Researcher: The target is a bacterial VOC family protein. Its site is a stretch of beta strands and neighbouring loops, mixing aromatic and charged side chains.

Target sequence: MRRRYDHIDLRAPRLAEVTPFYEQLLPALGFARDVRVEGWLQFEAGDGDITEFFGVTESPGHVANENRIAFWAESMAEVDRLAEVARRAGARNIEGPMPYEPGYYAVFFEDPCGNRLEVCHRIKV

Starting minibinder, 77 residues: MILTYEKGGYDVVAEPFEEDGEPWVRVTILAPESEEDTPDVSHKYALAGNSALRSYRKDNNIKRKDVKVEMKVKKVQ

Computed backbone of the complex, before any changes:
Amino acid sequence: MRRRYDHIDLRAPRLAEVTPFYEQLLPALGFARDVRVEGWLQFEAGDGDITEFFGVTESPGHVANENRIAFWAESMAEVDRLAEVARRAGARNIEGPMPYEPGYYAVFFEDPCGNRLEVCHRIKV
Amino acid sequence: MILTYEKGGYDVVAEPFEEDGEPWVRVTILAPESEEDTPDVSHKYALAGNSALRSYRKDNNIKRKDVKVEMKVKKVQ
Repeated sequence: MRRRYDHIDLRAPRLAEVTPFYEQLLPALGFARDVRVEGWLQFEAGDGDITEFFGVTESPGHVANENRIAFWAESMAEVDRLAEVARRAGARNIEGPMPYEPGYYAVFFEDPCGNRLEVCHRIKV
Repeated sequence: MILTYEKGGYDVVAEPFEEDGEPWVRVTILAPESEEDTPDVSHKYALAGNSALRSYRKDNNIKRKDVKVEMKVKKVQ
């Protein structure tokens, strides 16, 4: 299998403000907290000898921008479930979930510091 | 077995250990004492540590779930 991405290194101005959010959201997306780390957050996904990670690093000068990370979900029902996980975890500015066009069902939201995120189910129609 | 890697300009030590009857590996990024802990440096530590971890798993034919991982930075002279 050819990999396209190895990891995400997301910034937050104060790690403590986003930690409870990512501790709830990322495992629900399949990024397990299997690594005990001092000084940053790290969640791993993958199988066998292939590993992806999602990391969150503190950067006091970080200001959220228009960049968006979209996670793929296996079904519309999974988007609904993950939207509720995000809501309970403290997501801001939640929009959807709803069908935005044929074959595209999504929810948009922000983490507690304003980083733009998305969960979607997309199929070719 | 303890293995040492050179990743991203750092020596990284991978050391197996056991905790509560479970196998672990401790991955320690060796960083100069003079190096400040800035966001850019923390990112470099994460990259070095994860690169060494991947090499360690390959060298020992270990899959992700076979060992638990502890990752840390140690300042060295």

How do they fit together?

Modeller: All structures and binding effects here are computed predictions, not measurements. The binder's helix lies across the target's strands, with Tyr45 and Ala46 against target Trp40, Leu47 against target His7, and Asn50 against target Phe53. Binder Asp40, Arg54 and Arg57 form salt bridges with target Arg11, Asp6 and Glu44, respectively. The binder's fourth strand makes backbone hydrogen bonds with the target loop around Arg36.

Researcher: What would you expect Asn50→Thr + Lys65→Glu in the binder to do to binding?

Modeller: Probably strengthen it, so this candidate becomes the parent sequence, the base for further mutations. Compact, polar Thr50 keeps asparagine's hydrogen bond to target Gln42 and its packing against target Phe53. Loop residue 65, previously free, now grazes target Gly48. Nearby packing shifts, with binder Leu47 reaching target Phe53, but neither mutation can be credited alone.

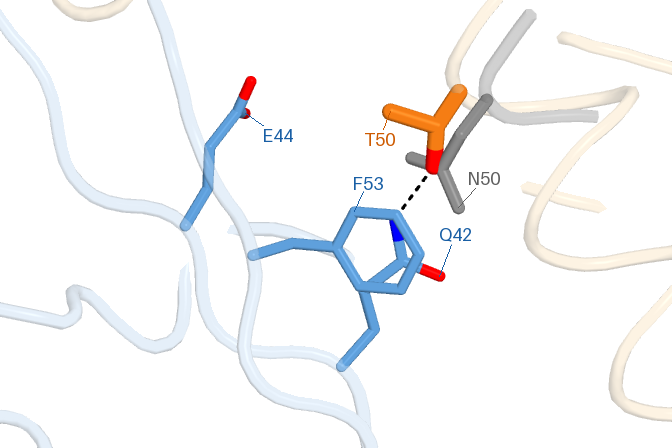
Asn50→Thr, with the old side chain gray, the new one orange, and target Gln42, Glu44 and Phe53 blue. In every panel, a dashed line is a polar contact in that particular model; only those that persist from model to model count as bonds in the text.

Researcher: Characterise the binding outcome of Tyr45→Lys + Arg54→Lys.

Modeller: Impaired binding is predicted. On the helix, Lys45 loses tyrosine's packing against target Trp40. Lys54 merely rests against target Thr51, whereas arginine hydrogen-bonds to it and pairs with target Asp6. Either loss could matter.

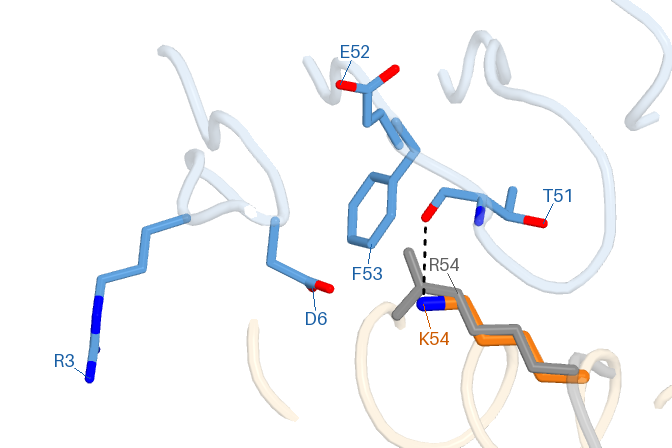
Arg54→Lys beside target Asp6, Thr51 and Glu52.

Researcher: If Phe17→Gln + Thr50→Phe were the only difference from the parent sequence, would binding remain the same?

Modeller: No, it is predicted to fall sharply. The binder has no reliable placement, so its new contacts are unknown. In the parent sequence, Phe17 on the second strand only brushes target Arg36. A phenyl ring at 50 cannot keep the hydrogen bond to target Gln42 and may crowd the interface.

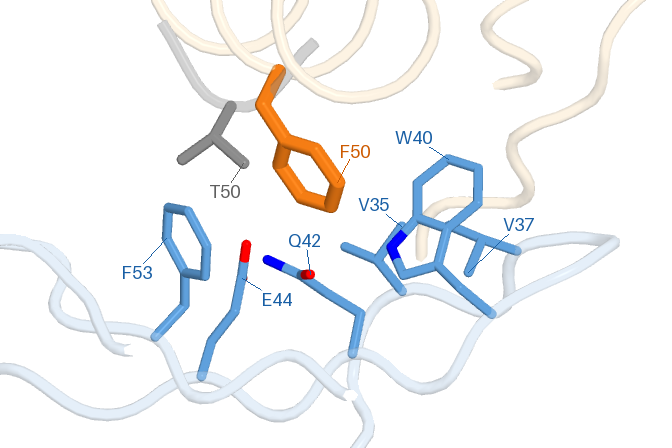
Thr50→Phe beside target Trp40, Gln42 and Phe53.

Researcher: True or false: Arg64→His + Lys74→Glu would boost affinity.

Modeller: True, predicted affinity goes up, and both mutations are carried forward. His64 in the loop lies against target Arg33 and Glu44, giving up arginine's salt bridge to target Asp34 and hydrogen bonds to the target backbone. Position 74 on the fourth strand has no lasting contact either way. The contacts do not explain the gain.

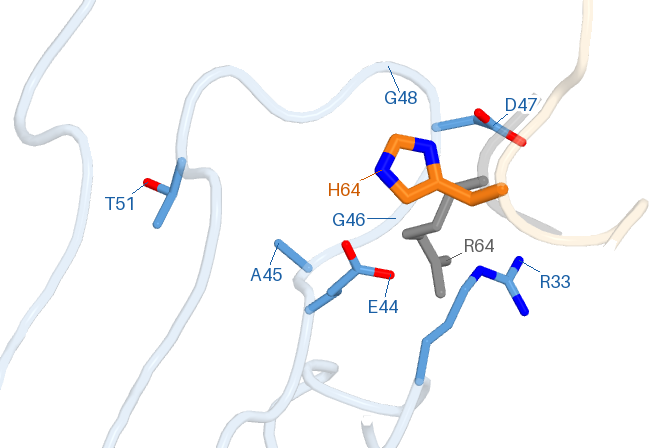
Arg64→His beside target Arg33, Glu44 and Gly46.

Researcher: Is Pro39→Trp + Glu65→Arg a stronger binder than the parent sequence, or a weaker one?

Modeller: A much weaker one, as modelled. Pro39 in the helix sits against target Glu58 and Ser59; tryptophan meets target Arg11 and Ser59. Residue 65 shifts its glancing contact from target Arg33 to Ala32. Losing proline's rigidity or placing a positive charge near target Arg33 may be responsible.

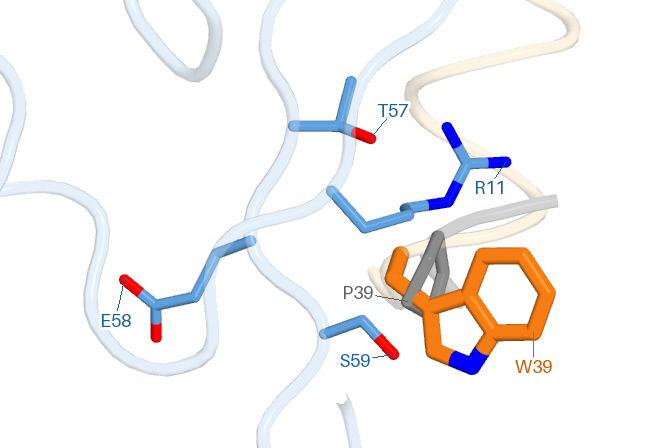
Pro39→Trp beside target Arg11, Glu58 and Ser59.

Researcher: What would you expect from Trp24→Tyr + Ala46→Arg?

Modeller: Weaker binding is expected. Tyr24 on the third strand preserves packing against target Arg36. Ala46 touches only target Trp40, while arginine adds contacts including a salt bridge to target Asp9 and a hydrogen bond to target Thr57. However, binder Leu47 loses target Phe53, so the long side chain may disturb its neighbours' fit.

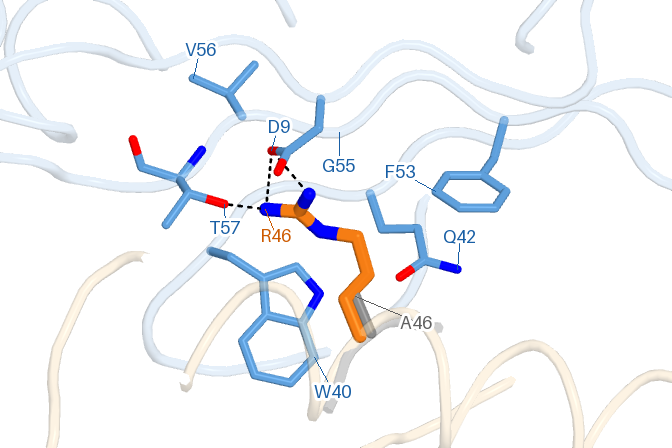
Ala46→Arg beside target Asp9, Trp40, Phe53 and Thr57.

Researcher: Characterise the effect of Trp24→Asn + Leu53→His.

Modeller: Predicted binding is impaired. Asn24 scarcely reaches target Arg36, against which tryptophan lays a broad ring. On the helix, His53 turns leucine's faint contact with target Glu44 into a hydrogen bond, but binder Arg57 loses its salt bridge to that glutamate, possibly a poor exchange.

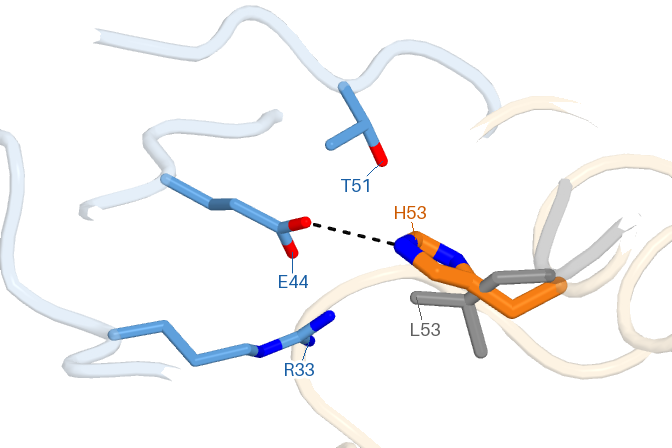
Leu53→His beside target Arg33, Glu44 and Thr51.

Researcher: With only Ser42→Ile + His64→Arg changed, would binding stay the same?

Modeller: No, it is predicted to increase greatly, giving a new parent sequence. Ser42 on the helix hardly reaches target Trp40 and Thr57; the larger, hydrophobic isoleucine packs against both. Restored Arg64 keeps histidine's contact with target Glu44, hydrogen-bonds to the backbone of target Ala45, Gly46, Asp49 and Thr51, and pairs with target Glu52. Both mutations plausibly contribute.

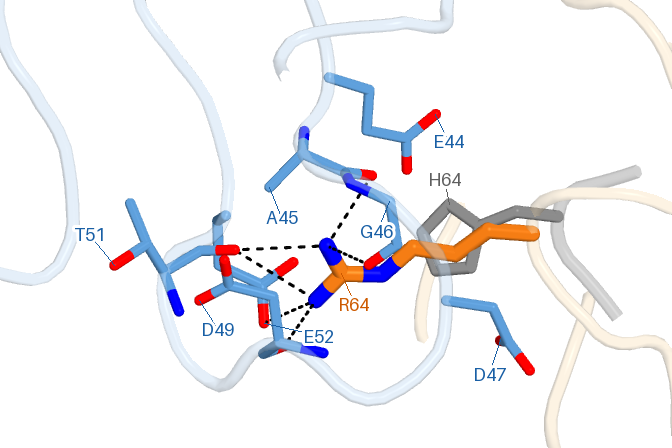
His64→Arg beside target Glu44, Ala45, Gly46, Asp49, Thr51 and Glu52.

Researcher: True or false: Pro39→Ser + Arg57→Tyr would raise affinity.

Modeller: False; computed affinity goes down. Ser39 keeps the contact with target Ser59 and adds a hydrogen bond to target Arg11. Tyr57 on the helix, however, finds no stable partner, and losing arginine's salt bridge to target Glu44 may outweigh that addition.

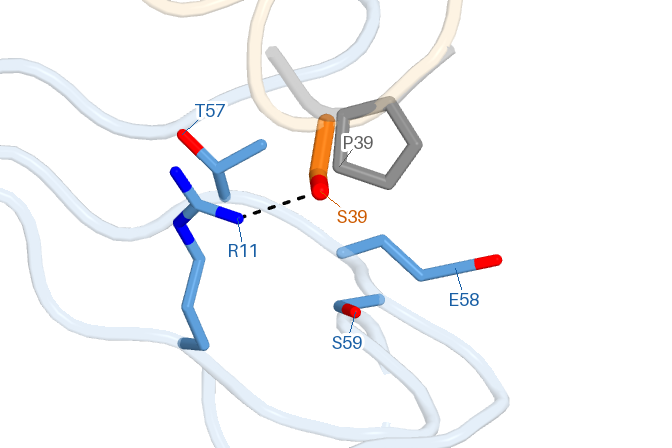
Pro39→Ser beside target Arg11 and Ser59.

Researcher: Which better describes Glu19→Tyr + Thr50→Lys, stronger or weaker?

Modeller: Far weaker in the prediction, with no trustworthy bound arrangement. Tyrosine removes the second-strand charge that pairs with target Arg36. Lysine may be too long for threonine's place against target Gln42 and Phe53. That would fit the phenylalanine result, though neither candidate isolates position 50.

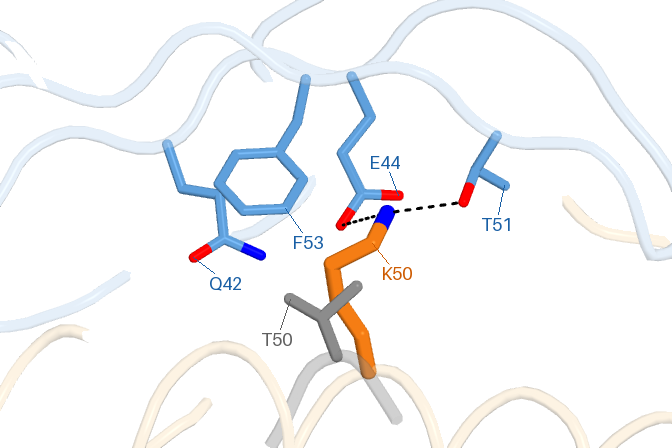
Thr50→Lys beside target Gln42, Glu44 and Phe53.

Researcher: What should Glu65→Gln + Glu70→Leu do to binding, if anything?

Modeller: It is expected to weaken it greatly. Glu65 lies against target Arg33 and Asp47, with a backbone hydrogen bond to the former; glutamine just skims target Gly48. Leu70 on the fourth strand still touches target Arg36 but cannot form glutamate's salt bridge. Removing negative charges beside target arginines is a plausible cause.

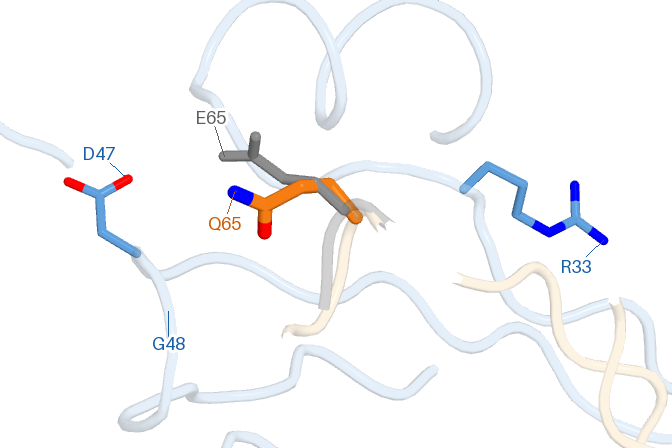
Glu65→Gln beside target Arg33, Asp47 and Gly48.

Researcher: Characterise the outcome of Lys68→Pro.

Modeller: Modelled binding is impaired. Lys68 has no persistent target contact, and proline only grazes target Asp34, while binder Arg64 loses its hydrogen bond to target Ala45. Proline restricts the backbone and lacks an amide hydrogen, so it may distort the fourth strand and the preceding loop.

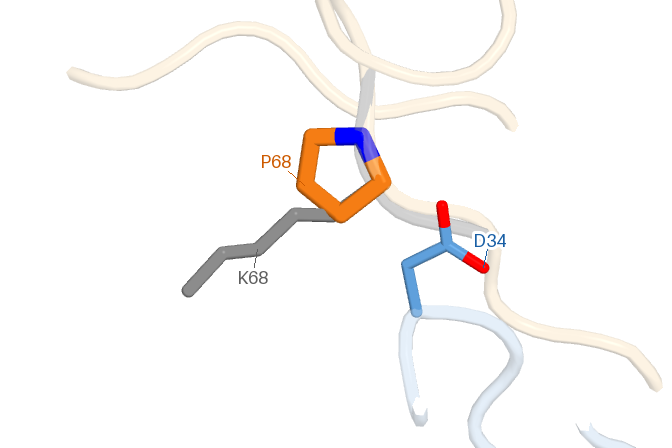
Lys68→Pro beside target Asp34.

Researcher: If Phe17→Trp + Arg57→Lys were the only difference, would binding hold level?

Modeller: No, it is predicted to decrease. Either ring at 17 only brushes target Arg36. Lys57 keeps the positive charge but loses the salt bridge to target Glu44 and sits near target Arg33, where repulsion is likely. Arginine's reach and shape may matter as well as its charge.

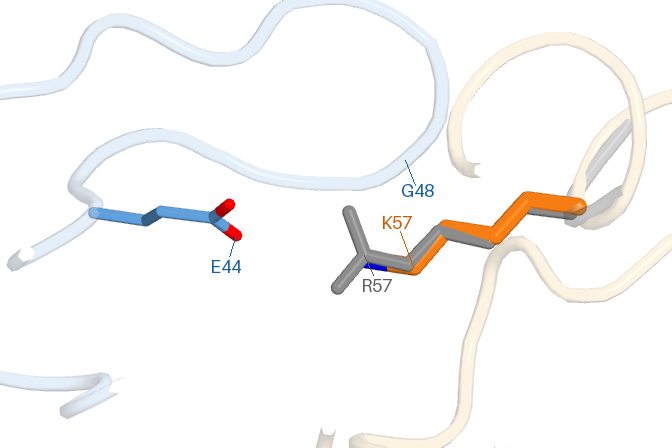
Arg57→Lys beside target Glu44 and Gly48.

Researcher: True or false: Leu53→Ala + Glu70→Asp would boost affinity.

Modeller: False; predicted affinity drops. The shorter Asp70 keeps the salt bridge to target Arg36 but no longer packs against it. Ala53 loses leucine's light touch on target Glu44, and binder Arg57 loses its bridge there too. Since His53 accompanies the same loss, leucine may help position Arg57.

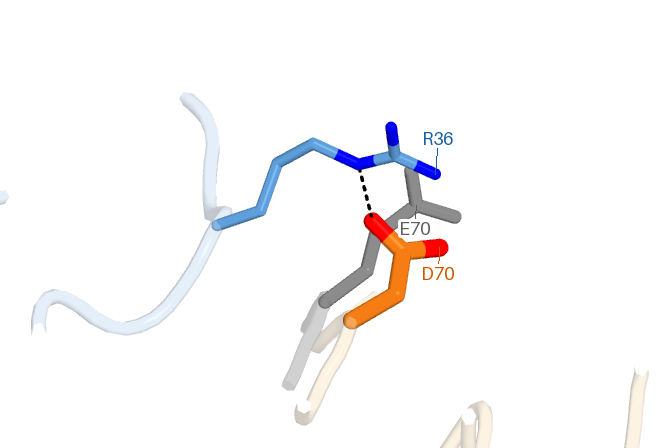
Glu70→Asp beside target Arg36.

Researcher: Is Arg54→Lys + Glu65→Arg stronger or weaker than the parent sequence?

Modeller: Weaker, by prediction. Arg54 pairs with target Glu52 in this parent sequence, whereas lysine only grazes target Thr51. Arg65 gives up glutamate's backbone hydrogen bond and close fit with target Arg33, perhaps through charge repulsion.

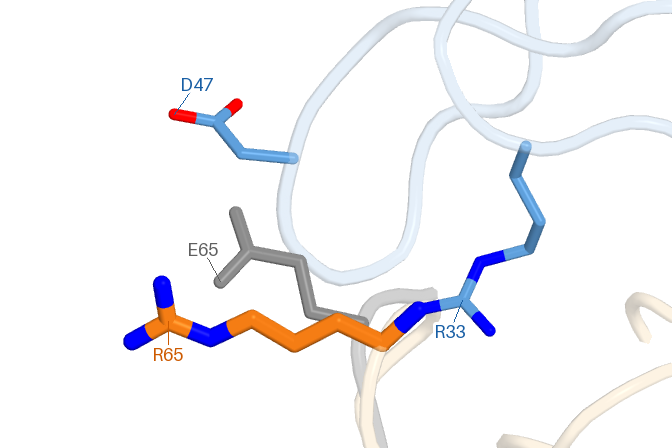
Glu65→Arg beside target Arg33 and Asp47.

Researcher: What would you expect Val27→Gly to do?

Modeller: It is expected to strengthen binding, and it joins the parent sequence. This third-strand position has no lasting target contact before or after. Elsewhere, binder Arg64 takes over the salt bridge to target Glu44 from binder Arg57, and trades hydrogen bonds to the backbone of target Ala45 and Gly46 for target Arg33 and Asp34. The effect appears indirect, and its cause is unclear.

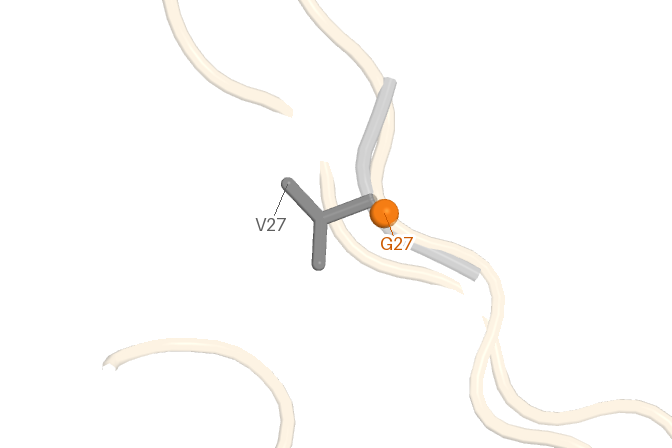
Val27→Gly, with no target residue near enough to draw.

Researcher: Characterise the outcome of Ala46→Ser + Glu65→Trp.

Modeller: Impaired binding is predicted. Ser46 stays against target Trp40 and adds a hydrogen bond to target Gln42. Trp65 lies against target Ala32 and Arg33, where glutamate now makes only slight contact. However, binder Arg54 loses a salt bridge to target Asp6, and binder Arg64 sits close to the like charge of target Arg33, which may outweigh the gains.

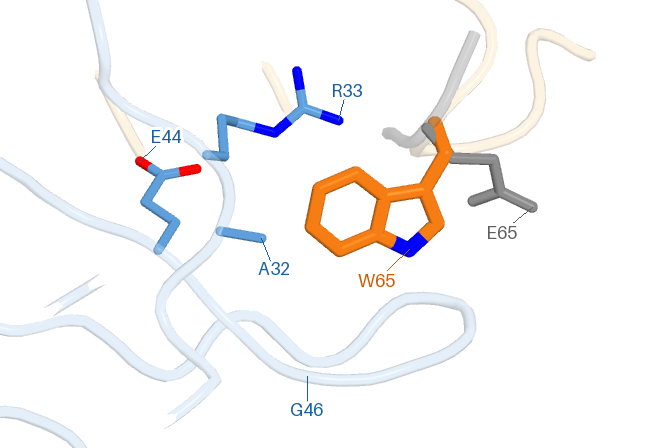
Glu65→Trp beside target Ala32 and Arg33.

Researcher: With Tyr45→Phe + Ala46→Ser as the only difference, would binding remain the same?

Modeller: Yes, predicted binding is about the same, and the parent sequence stays. Both positions still pack against target Trp40, suggesting that tyrosine's ring matters more than its hydroxyl. Ser46 again hydrogen-bonds to target Gln42, while binder Leu47 loses contact with target Phe53.

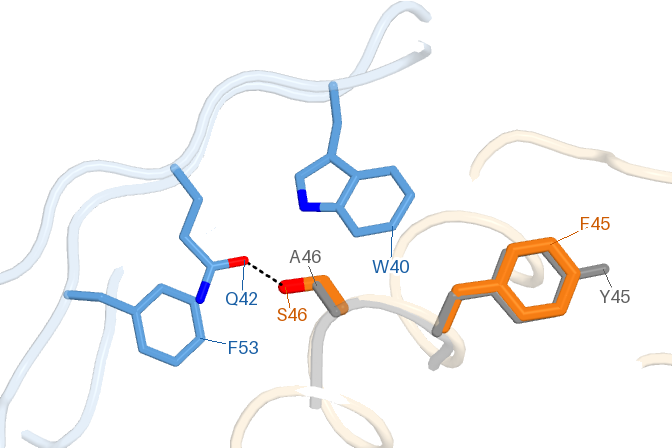
Tyr45→Phe + Ala46→Ser beside target Trp40, Gln42 and Phe53.

Researcher: True or false: Ala46→Arg + Thr50→Asn would increase affinity.

Modeller: False; modelled affinity falls. Arg46 again reaches beyond target Trp40 to Asp9 and Thr57. Asn50 keeps the hydrogen bond to target Gln42 but leaves target Phe53. Binder His43 loses its hydrogen bond to target His7, and binder Leu47 comes away from target His7 and Phe53. Arginine's bulk may unseat the helix.

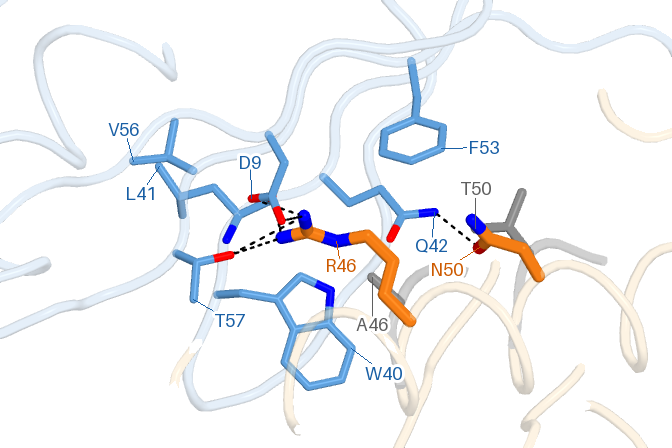
Ala46→Arg + Thr50→Asn beside target Asp9, Trp40, Gln42, Phe53 and Thr57.

Researcher: Which design comes out best overall?

Modeller: The one carrying Val27→Gly + Ser42→Ile + Asn50→Thr + Lys65→Glu + Lys74→Glu, with position 64 back at arginine. It is predicted to bind far better than the start, and its interface is modelled with confidence.

Final sequence: MILTYEKGGYDVVAEPFEEDGEPWVRGTILAPESEEDTPDVIHKYALAGTSALRSYRKDNNIKREDVKVEMKVEKVQ

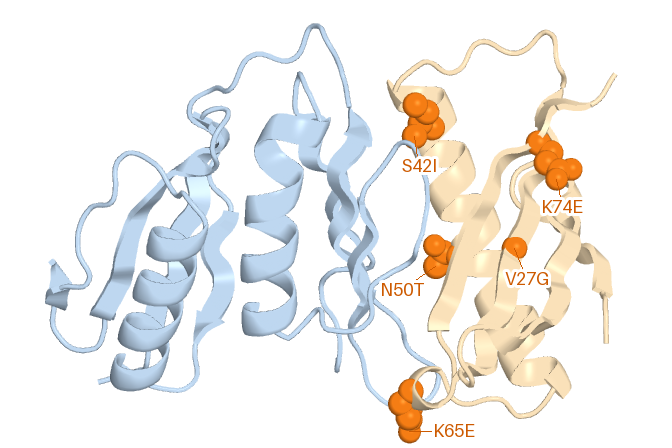
The final complex, with the target pale blue, the binder pale orange, and side chains that differ from the start as orange spheres.

Researcher: What does this target want from a binder?

Modeller: The predictions favor hydrophobic packing around target Trp40, supplied by binder Ile42, an aromatic ring at 45, a small residue at 46, Met71 and Val73. Along the helix, they favor His43 hydrogen-bonding to target His7 and Asp9, Leu47 against target His7 and Phe53, and compact, polar Thr50 at target Gln42. Binder Val69 and Met71 hold the backbone of target Arg36.

Around that core, they favor complementary charges: binder Glu19 and Glu70, alongside the Trp24 ring, at target Arg36; binder Asp40 at target Arg11; and binder Arg54 and Arg64 at target Asp6 and Glu44. They also favor keeping binder Pro39, Leu53, Arg57 and Glu65.

Most mutations come in pairs, so individual preferences remain inferences. With that limit, the predictions favor avoiding long or bulky side chains at binder positions 46 and 50, lysine in place of arginine at 54 or 57, positive charge at 65, and proline at 68. Added contacts tend not to pay when they displace existing packing or salt bridges.